# Notes on an antibody Fv against Cas2 from *Thermovibrio ammonificans*

The target is the CRISPR-associated endoribonuclease Cas2 from *Thermovibrio ammonificans*.

Target sequence: MMYLITYDISNDKTRTKVADILEKFGKRVQFSCFEVECTEKELSELFKRIDKLINKQTDHVIAYPLTKNSLKGETAICGKREEKTPPM

Starting binder, heavy chain (HC) and light chain (LC): VH: QVQLVQSGAEVKKPGASVKLSCKASGYDFTDYYIHWVRQAPGQSLEWLGWINPRNGETQYSQKFQDRVTITRDTSARTSYMELSSLRSGDTAVYFCARQLIYPPGSPLNYWGKGTLVTVSS VL: DIQMTQSPDSLAVSLGERATINCKSSQSLLDSRKGINFLAWYQQKPGQPPKVLIYWASIRHSGVPDRFSASGSGTDFTLTISSLQAADVAVYYCHQFYSTPWTFGQGTKVEIK

Predicted starting complex, target first:
């Protein structure tokens, strides 16, 4: 299953650690956004690791499941690369 | 292969207690919350609470908080739900269902077949 | 507590025709920071437990046929069966899992006309 994983993490050190973990599992596609192909069990283990690092009151990490139709890229994106992580 | 096997039907008198079981197999028991949900005859579903089987943490519906206790035995891969001070309005089918703990926001993706509890004078 | 109201209570639909079920919550189910509606749809056949069809208002659960789709946000949600089959005769429930206590709609019974 393909997932789009996004995060909004306040602490710089925590954000770097989470990004480093995600880079081992998938491909960065935007600031704070990765495409990850894995099983449900692999996703669960990944999120266990992330949960131990984040402040659950201020931070969030979300895995959006992607279908074959979503992967065809029906969204058009215009503009500059984001300079700051948007809230999710 | 995933199974949630629930205990057999119970007939109880008002004022008694009942303790139901839900035995899990075919998956890692500690990766999923166990929720308990009941359905009175001809009525909708009513959520009672959940347990985290890894650490035993629970949350109960405030409606049932004084009467419901949810526990687990990790080695037996079994959750239990006890409802005390039974009354006729507690007659229902009681389901257990699992929810993947990580990532947060997963649905109730597998349900046991339910246990009928009948409370009658 | 968040009240969940479905409409209609029952509907009869010819085989191959579209069935539409609406669900309304008394409060928004949208977590605006996450962009997720914490609403699910369940199918329950007689003598069986509920089975999840849809979660996050629109995401089909694994193994659910393409004829099931859902939409909506905030307080108004819709489940659609695009071409009703005999196997789809059941009661359908919407379910909010935004805040405890978790609550369900009263159910919509779908029958073949």
């Amino acid at each position: 299953m393909m997932y789009l994983i996004t995060y909004d993490i306040s602490n710089d050190k925590t954000r770097t650690k989470v990004a480093d973990i995600l880079e081992k599992f998938g491909k960065r596609v935007q600031f704070s956004c990765f495409e990850v192909e894995c099983t449900e069990k692999e996703l669960s283990e990944l999120f266990k690791r992330i949960d131990k690092l984040i402040n659950k009151q201020t931070d969030h990490v979300i895995a959006y499941p992607l279908t074959k139709n979503s992967l065809k890229g029906e969204t058009a994106i215009c503009g500059k690369r984001e300079e700051k992580t948007p809230p999710m | 292969q995933v199974q949630l096997v629930q205990s057999g039907a119970e007939v109880k008198k008002p004022g008694a207690s009942v303790k139901l079981s839900c035995k899990a197999s075919g998956y890692d028991f500690t990766d999923y919350y166990i929720h308990w949900v009941r359905q009175a005859p001809g009525q909708s579903l009513e959520w009672l609470g959940w347990i985290n089987p890894r650490n035993g943490e629970t949350q109960y519906s405030q409606k049932f908080q004084d009467r419901v206790t949810i526990t687990r035995d990790t080695s037996a891969r079994t959750s239990y739900m006890e409802l005390s001070s039974l009354r006729s309005g507690d007659t229902a089918v009681y389901f257990c269902a699992r929810q993947l703990i990580y990532p947060p926001g997963s649905p109730l993706n597998y349900w046991g077949k339910g246990t009928l509890v009948t409370v009658s004078s | 507590d968040i009240q969940m109201t479905q409409s209609p209570d029952s509907l009869a639909v010819s085989l191959g025709e579209r069935a539409t079920i609406n669900c309304k919550s008394s409060q928004s189910l949208l977590d605006s920071r996450k962009g997720i509606n914490f609403l699910a749809w369940y199918q329950q056949k007689p003598g069986q437990p509920p089975k999840v069809l849809i979660y996050w208002a629109s995401i089909r659960h694994s193994g659910v046929p393409d004829r099931f789709s859902a939409s909506g946000s905030g307080t108004d949600f819709t489940l659609t069966i695009s071409s009703l089959q005999a196997a789809d005769v059941a009661v359908y429930y919407c379910h909010q899992f935004y805040s405890t206590p978790w609550t369900f709609g009263q159910g919509t019974k779908v029958e073949i006309k």

Every structure and every binding outcome here was computed by a structure prediction model; none was measured in an assay. Residues are numbered sequentially along each chain.

## CDR-H3 on the S44–D51 helix

The first variant combined HC Y102H with LC R33N. I'd call the pair a clear loser for binding the target, by prediction, and the starting design stayed the running best. HC Y102 sat in CDR-H3, packed on target S44, F47, K48 and D51, with an H-bond to D51 and a backbone H-bond to S44. LC R33, in CDR-L1, H-bonded to and packed on target H60. Neither new side chain was placed with confidence. Histidine is smaller and more polar than tyrosine, and asparagine lacks arginine's charge and reach, so both contacts probably weakened, though the two changes can't be separated.

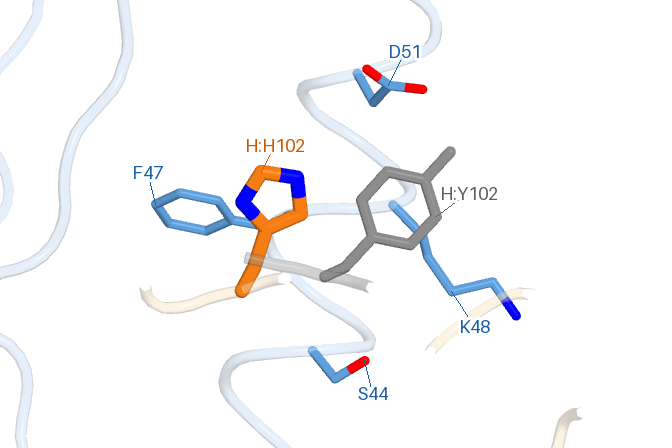
HC Y102H near target S44, F47, K48 and D51, with the old side chain gray, the new one orange and the target's residues blue. Dashes in these pictures mark polar contacts in a single prediction; only those that persist from model to model count as bonds in the text.

The next variant, again built on the starting design, carried HC L100F and HC Y102D. Bearing both substitutions, the binder was predicted to bind the target far less strongly, so neither was kept. HC L100, also in CDR-H3, had packed on target E40, while Y102 held the helix as before. The model gave no trustworthy position for either replacement. An aspartate at 102 would bring negative charge towards target D51, a likely source of repulsion. What L100F contributed is unknown.

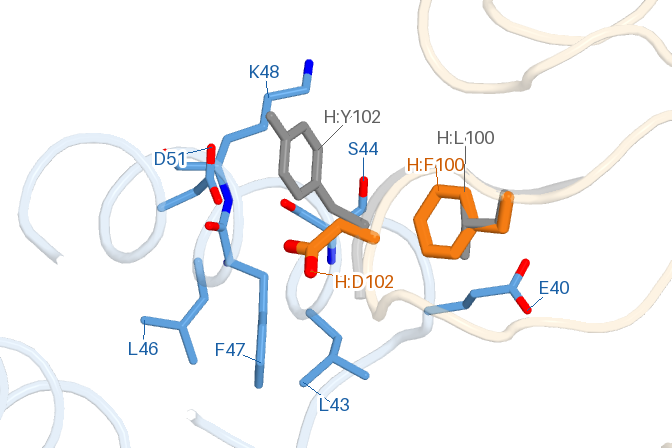
HC Y102D and HC L100F, laid onto the earlier design's pose, near target E40, L43, S44, L46, F47, K48 and D51.

## CDR-H2, CDR-L1 and the base of CDR-H3

Another variant paired HC R54Q with LC K34H. Its predicted binding to the target outperformed the running best, and both changes were carried forward. HC R54, in CDR-H2, had sat close to target K48, positive near positive; Q54 made no steady contact. LC K34, in CDR-L1, had packed on target I62 with a backbone H-bond to Y64. H34 kept both and added packing on H60. Elsewhere, HC D28 gained a salt bridge with target K41, and HC P103 gained packing on A63. Removing the like charge beside K48 plausibly helped, but the gain belongs to the pair.

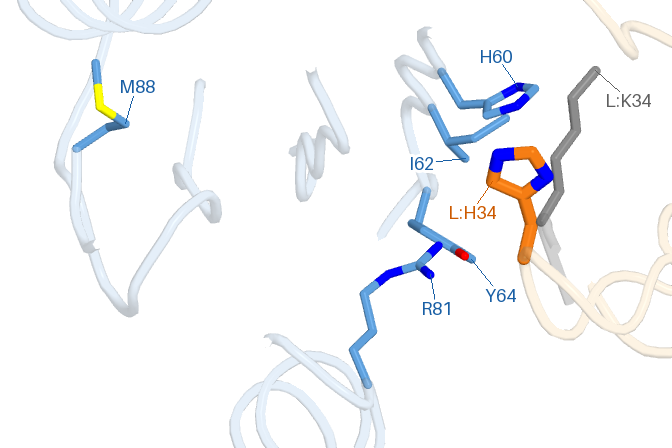
LC K34H near target H60, I62, Y64, R81 and M88.

Two changes in CDR-H3 came next, HC Q99S and HC P103M. I'd call the combination a loser for binding the target, with a large predicted drop, and the running best stood. Q99 had no steady target contact to lose. P103 packed on L43 and F47 of the target's helix and on A63 of its neighboring strand. Neither new residue settled into a reliable position. Methionine is nonpolar too, so polarity doesn't explain the result, and the contacts alone don't say which change mattered.

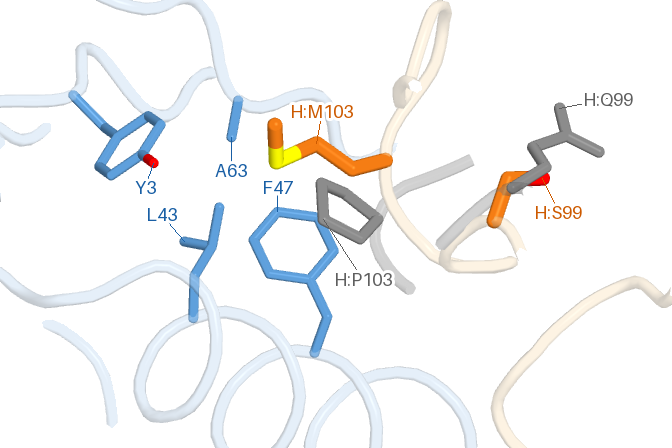
HC P103M and HC Q99S near target Y3, L43, F47 and A63.

The variant that followed joined HC Y102L to LC I36V. Bearing these substitutions, the binder was predicted to bind the target more strongly, and both joined the running best. L102 kept the backbone H-bond to target S44 and the packing on F47, K48 and D51, but gave up the H-bond to D51 and the packing on S44. In CDR-L1, I36 had packed on target I62 and Y64; V36 kept only Y64. A nonpolar leucine probably suits the face of F47, which may offset the lost H-bond, though the valine could have contributed as well.

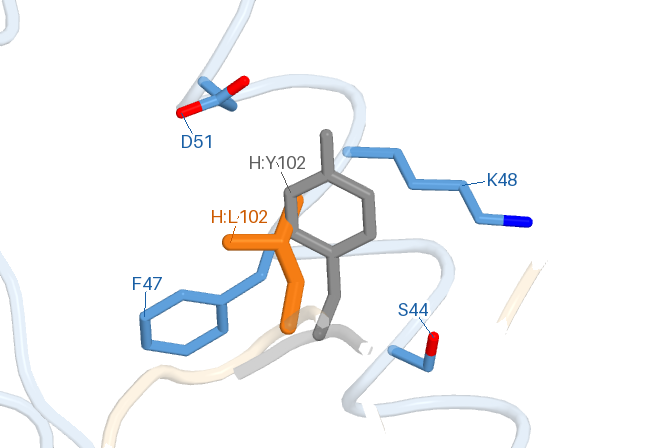
HC Y102L near target S44, F47, K48 and D51.

## CDR-H1 and CDR-H3 around E40, L43 and F47

HC D31G and HC L100F were tried together. The variant's predicted binding to the target underperformed the running best by a wide margin, and neither change was kept. HC D31, in CDR-H1, formed salt bridges with target K41 and K48 while lying close to the like-charged E45. L100 still packed on E40. The model lost confidence in both positions. Glycine has no side chain to carry the negative charge, so the salt bridges had to go, a likely part of the loss. L100F was again only one half of a pair.

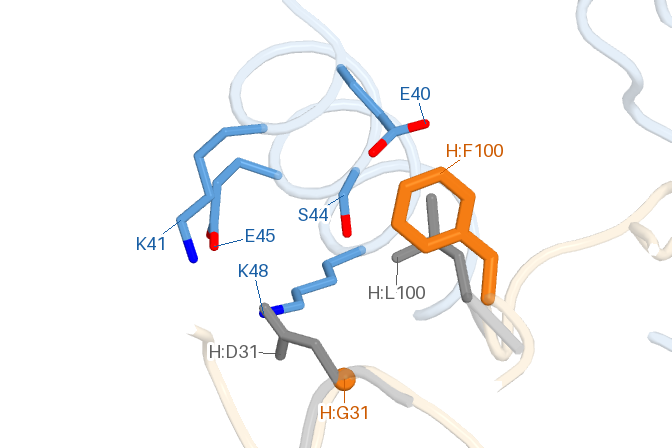
HC D31G and HC L100F, laid onto the earlier design's pose, near target E40, K41, S44, E45 and K48.

The following variant held HC P103V and LC S32F. I'd call it a predicted loser for binding the target, and a heavy one; the running best was unchanged. P103 had packed on target L43, F47 and A63, while LC S32, in CDR-L1, had no steady contact. Neither replacement gave a dependable pose. Valine is nonpolar and close to proline in size, so the old contacts don't explain the drop. The much larger phenylalanine at 32 may have disturbed its surroundings.

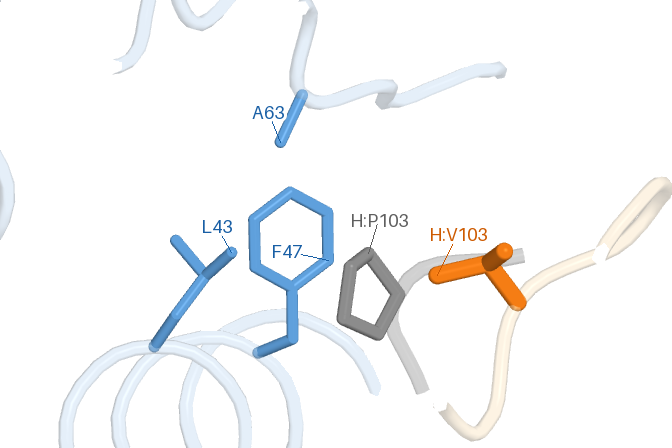
HC P103V, laid onto the earlier design's pose, near target L43, F47 and A63.

Neighboring positions then changed together, HC L102Y and HC P103M. Bearing both, the binder was predicted to bind the target much less strongly, so L102 and P103 remained. L102 had its backbone H-bond to target S44 and its packing on F47, K48 and D51; P103 had L43, F47 and A63. Neither new side chain could be placed with confidence. The return to tyrosine brought back a larger, more polar side chain, which may suit this spot less well than leucine, but P103M shares the blame.

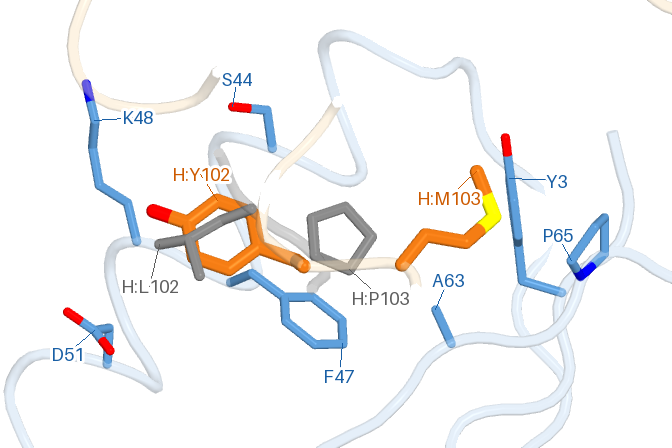
HC L102Y and HC P103M near target Y3, S44, F47, K48, D51, A63 and P65.

A further variant carried HC Y32R and HC L100I. Its predicted binding to the target fell far short of the running best, and both changes were dropped. HC Y32, in CDR-H1, had by now only a marginal contact with target E40, and L100 packed on the same residue. No firm position emerged for R32 or I100. Arginine's charge is opposite to that of E40, and isoleucine is as nonpolar as leucine, so the contacts don't explain this result.

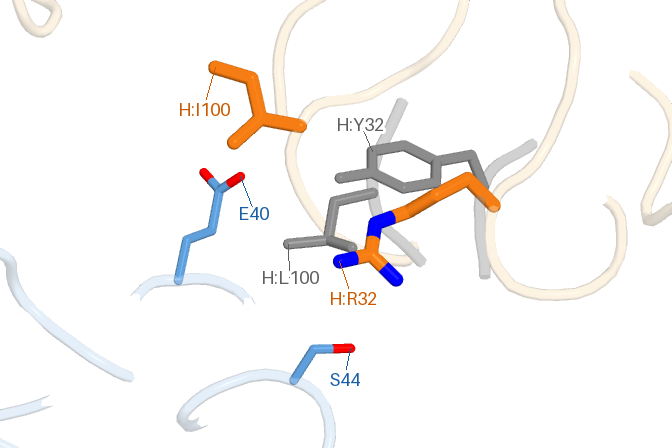
HC Y32R and HC L100I, laid onto the earlier design's pose, near target E40 and S44.

HC P103N was then combined with LC G35A. I'd call this pair a loser for binding the target, again by a large predicted margin, and it was not carried forward. P103 was still packed on target L43, F47 and A63. LC G35, in CDR-L1, had only slight contact with Y64 and K80. Both new residues were left without a convincing pose. Asparagine is polar and probably a poor match for that nonpolar trio; the alanine's effect can't be read separately.

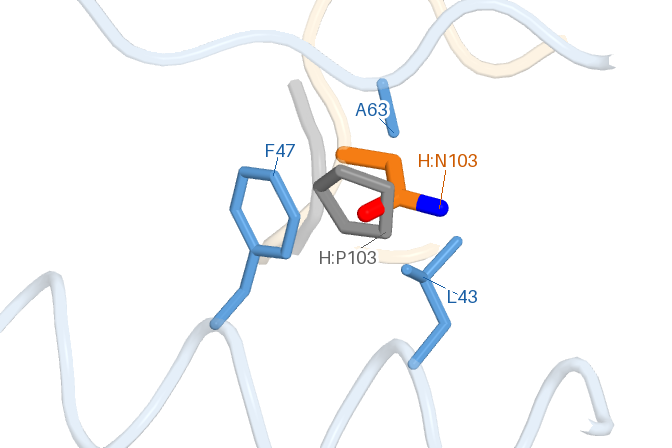
HC P103N, laid onto the earlier design's pose, near target L43, F47 and A63.

## The light-chain loops at H60–P65, with CDR-H3 alongside

Here the changes were LC H34S and LC W56F. Bearing them, the binder was predicted to bind the target more strongly, and both entered the running best. H34 had packed on target I62 with a backbone H-bond to Y64; S34 lost that bond but packed on H60 and I62. W56, in CDR-L2, had packed on I62, A63, Y64 and P65, and F56 kept all but A63. LC V36 also gained packing on I77. The smaller aromatic ring presumably still suits this largely nonpolar strand, though the pair shares the credit.

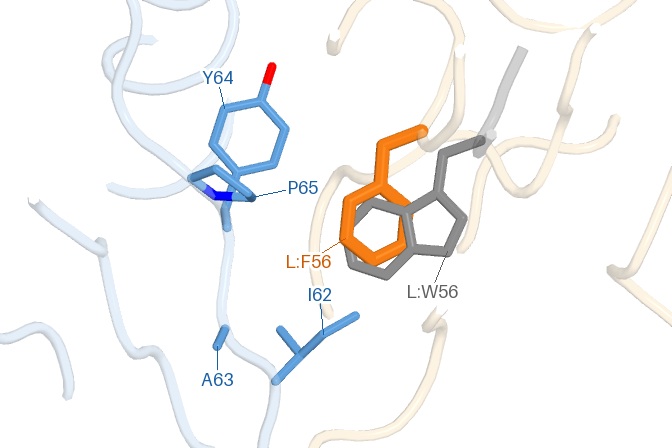
LC W56F near target I62, A63, Y64 and P65.

The next pair was HC P104W and LC G35S. The variant's predicted binding to the target underperformed the running best badly, and P104 and G35 stayed. HC P104, in CDR-H3, had packed on target F47; G35 now made only a faint contact with I77. Neither substitute was confidently positioned. Tryptophan is far bulkier than proline and may not have fitted beside F47, but the serine can't be ruled out as a cause.

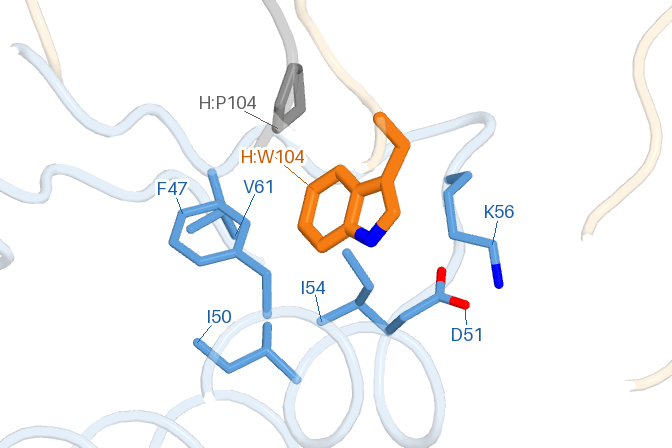
HC P104W near target F47, I50, D51, I54, K56 and V61.

HC P103L was tried with LC F56W. I'd call the two together a strong predicted loser for binding the target, and the running best held. P103 had its packing on target L43, F47 and A63, and F56 its packing on I62, Y64 and P65. The model was unsure of both replacements. Tryptophan restores a larger ring at 56, which may crowd the adapted loop, while leucine keeps 103 nonpolar. The contacts don't divide the loss between them.

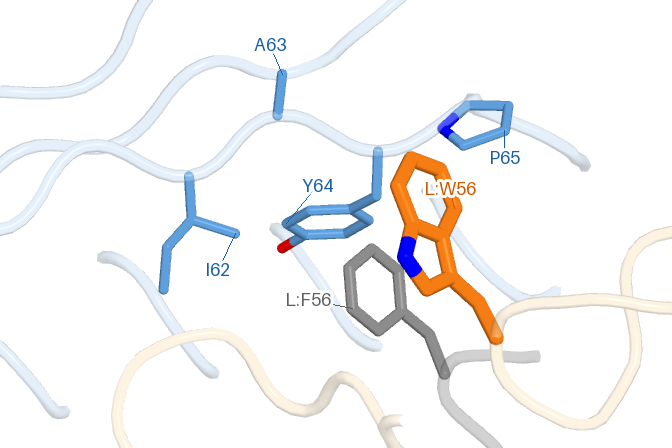
LC F56W near target I62, A63, Y64 and P65.

Two CDR-L2 positions changed next, LC F56H and LC I59M. Bearing both, the binder was predicted to bind the target far less strongly, and neither was retained. F56 had packed on target I62, Y64 and P65, and I59 on Y64 and P65. Both new side chains lacked a credible placement. Histidine keeps an aromatic ring but is more polar than phenylalanine, probably a drawback against these residues. The part played by methionine is unresolved.

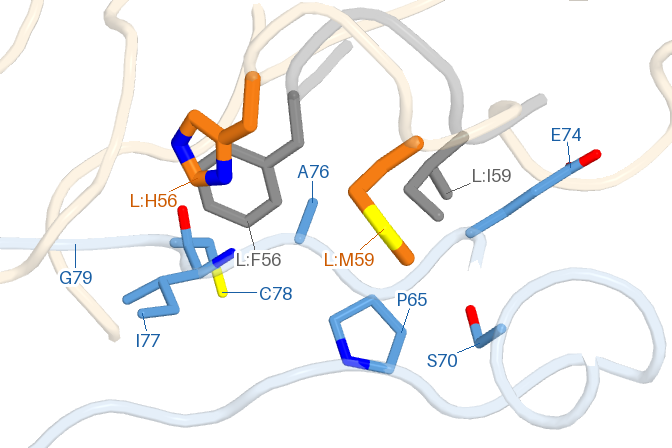
LC F56H and LC I59M near target P65, S70, E74, A76, I77, C78 and G79.

HC L102E came together with LC G35L. The variant's predicted binding to the target trailed the running best by a long way, leaving L102 and G35 in place. L102 had packed on target F47, K48 and D51 with its backbone H-bond to S44, and G35 had only a light touch on I77. No reliable pose came back for either change. Glutamate places a negative charge near D51, where repulsion is likely; the bulky leucine at 35 may have added to the trouble.

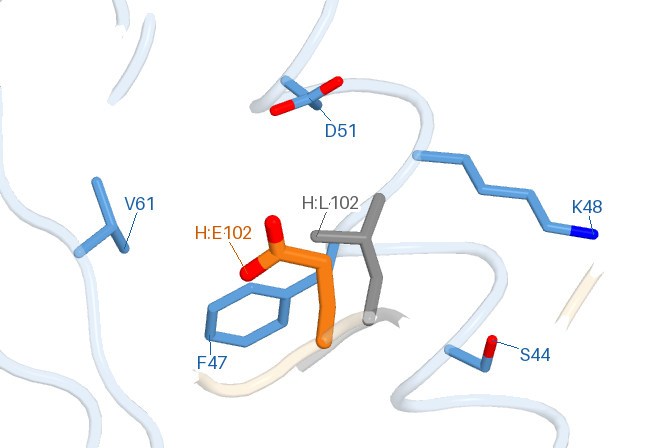
HC L102E, laid onto the earlier design's pose, near target S44, F47, K48, D51 and V61.

LC S34N and LC I59V made up the following variant. I'd call it a predicted winner for binding the target, and both changes were carried forward. S34 had packed on target H60 and I62, and N34 kept only I62. V59 preserved I59's packing on Y64 and P65 with a slightly smaller nonpolar side chain. LC S58 gained an H-bond to Y64, while LC V36 lost its packing there. The new H-bond may have helped, but the contacts don't fully account for the gain.

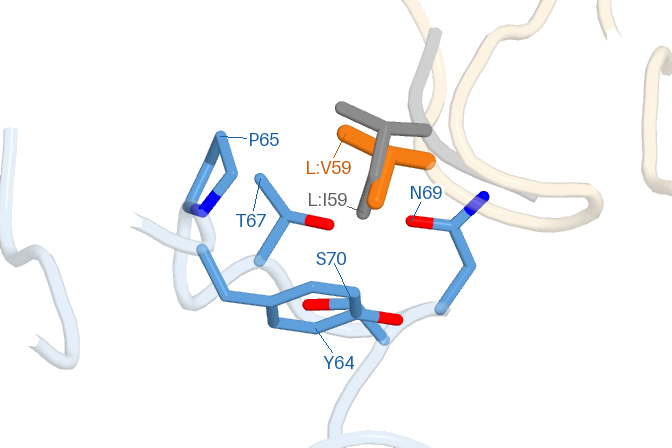
LC I59V near target Y64, P65, T67, N69 and S70.

HC P103L returned, this time with LC R33I. Bearing both substitutions, the binder was predicted to bind the target much less strongly, so neither was adopted. P103 had kept its packing on target L43, F47 and A63. R33 H-bonded to and packed on H60, with a backbone H-bond to R81. Neither replacement was modelled with confidence. Isoleucine has no polar group to make the side-chain H-bond to H60, a probable cost, though P103L was present too.

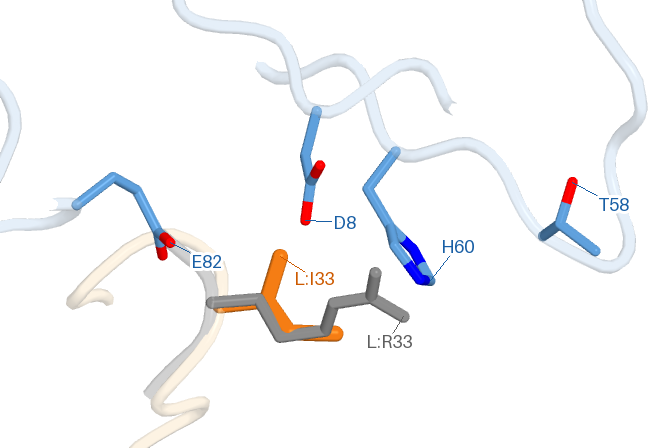
LC R33I, laid onto the earlier design's pose, near target D8, T58, H60 and E82.

The overall best was therefore the design carrying HC R54Q and Y102L with LC K34N, I36V, W56F and I59V. It was predicted to bind far more strongly than the starting design.

Final binder: VH: QVQLVQSGAEVKKPGASVKLSCKASGYDFTDYYIHWVRQAPGQSLEWLGWINPQNGETQYSQKFQDRVTITRDTSARTSYMELSSLRSGDTAVYFCARQLILPPGSPLNYWGKGTLVTVSS VL: DIQMTQSPDSLAVSLGERATINCKSSQSLLDSRNGVNFLAWYQQKPGQPPKVLIYFASVRHSGVPDRFSASGSGTDFTLTISSLQAADVAVYYCHQFYSTPWTFGQGTKVEIK

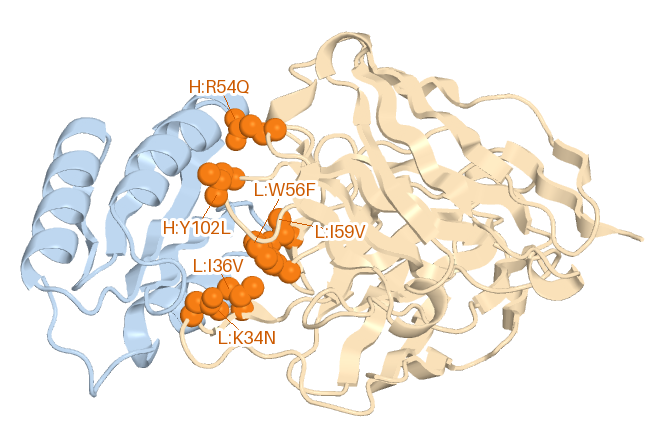
The whole final complex, target pale blue and binder pale orange, with the side chains that differ from the start as orange spheres.

## What this target wants from a binder

The predictions favor a nonpolar CDR-H3 on the target's helix: leucine at HC 102 over F47, K48 and D51, and proline at HC 103 against L43, F47 and A63. At 102, tyrosine served at first, but leucine looks better, and acidic residues are best avoided near D51. At 103, methionine, valine, asparagine and leucine all appeared in losing pairs, so keeping proline is the safer choice, though no variant tested it alone. HC L100 and P104 also merit keeping, with the same doubt.

Around that core, the predictions favor a negative charge at HC 31 for K41 and K48, and no positive charge at HC 54 near K48. On the light chain, they favor arginine at 33 for H60, a small or medium uncharged polar residue at 34 beside I62, and glycine at 35. CDR-L2 looks best with phenylalanine at 56 and a compact nonpolar residue at 59, facing I62, Y64 and P65; histidine at 56 and methionine at 59 failed together, so either might be at fault. Because every variant changed two positions, these are leanings for single residues, not proofs.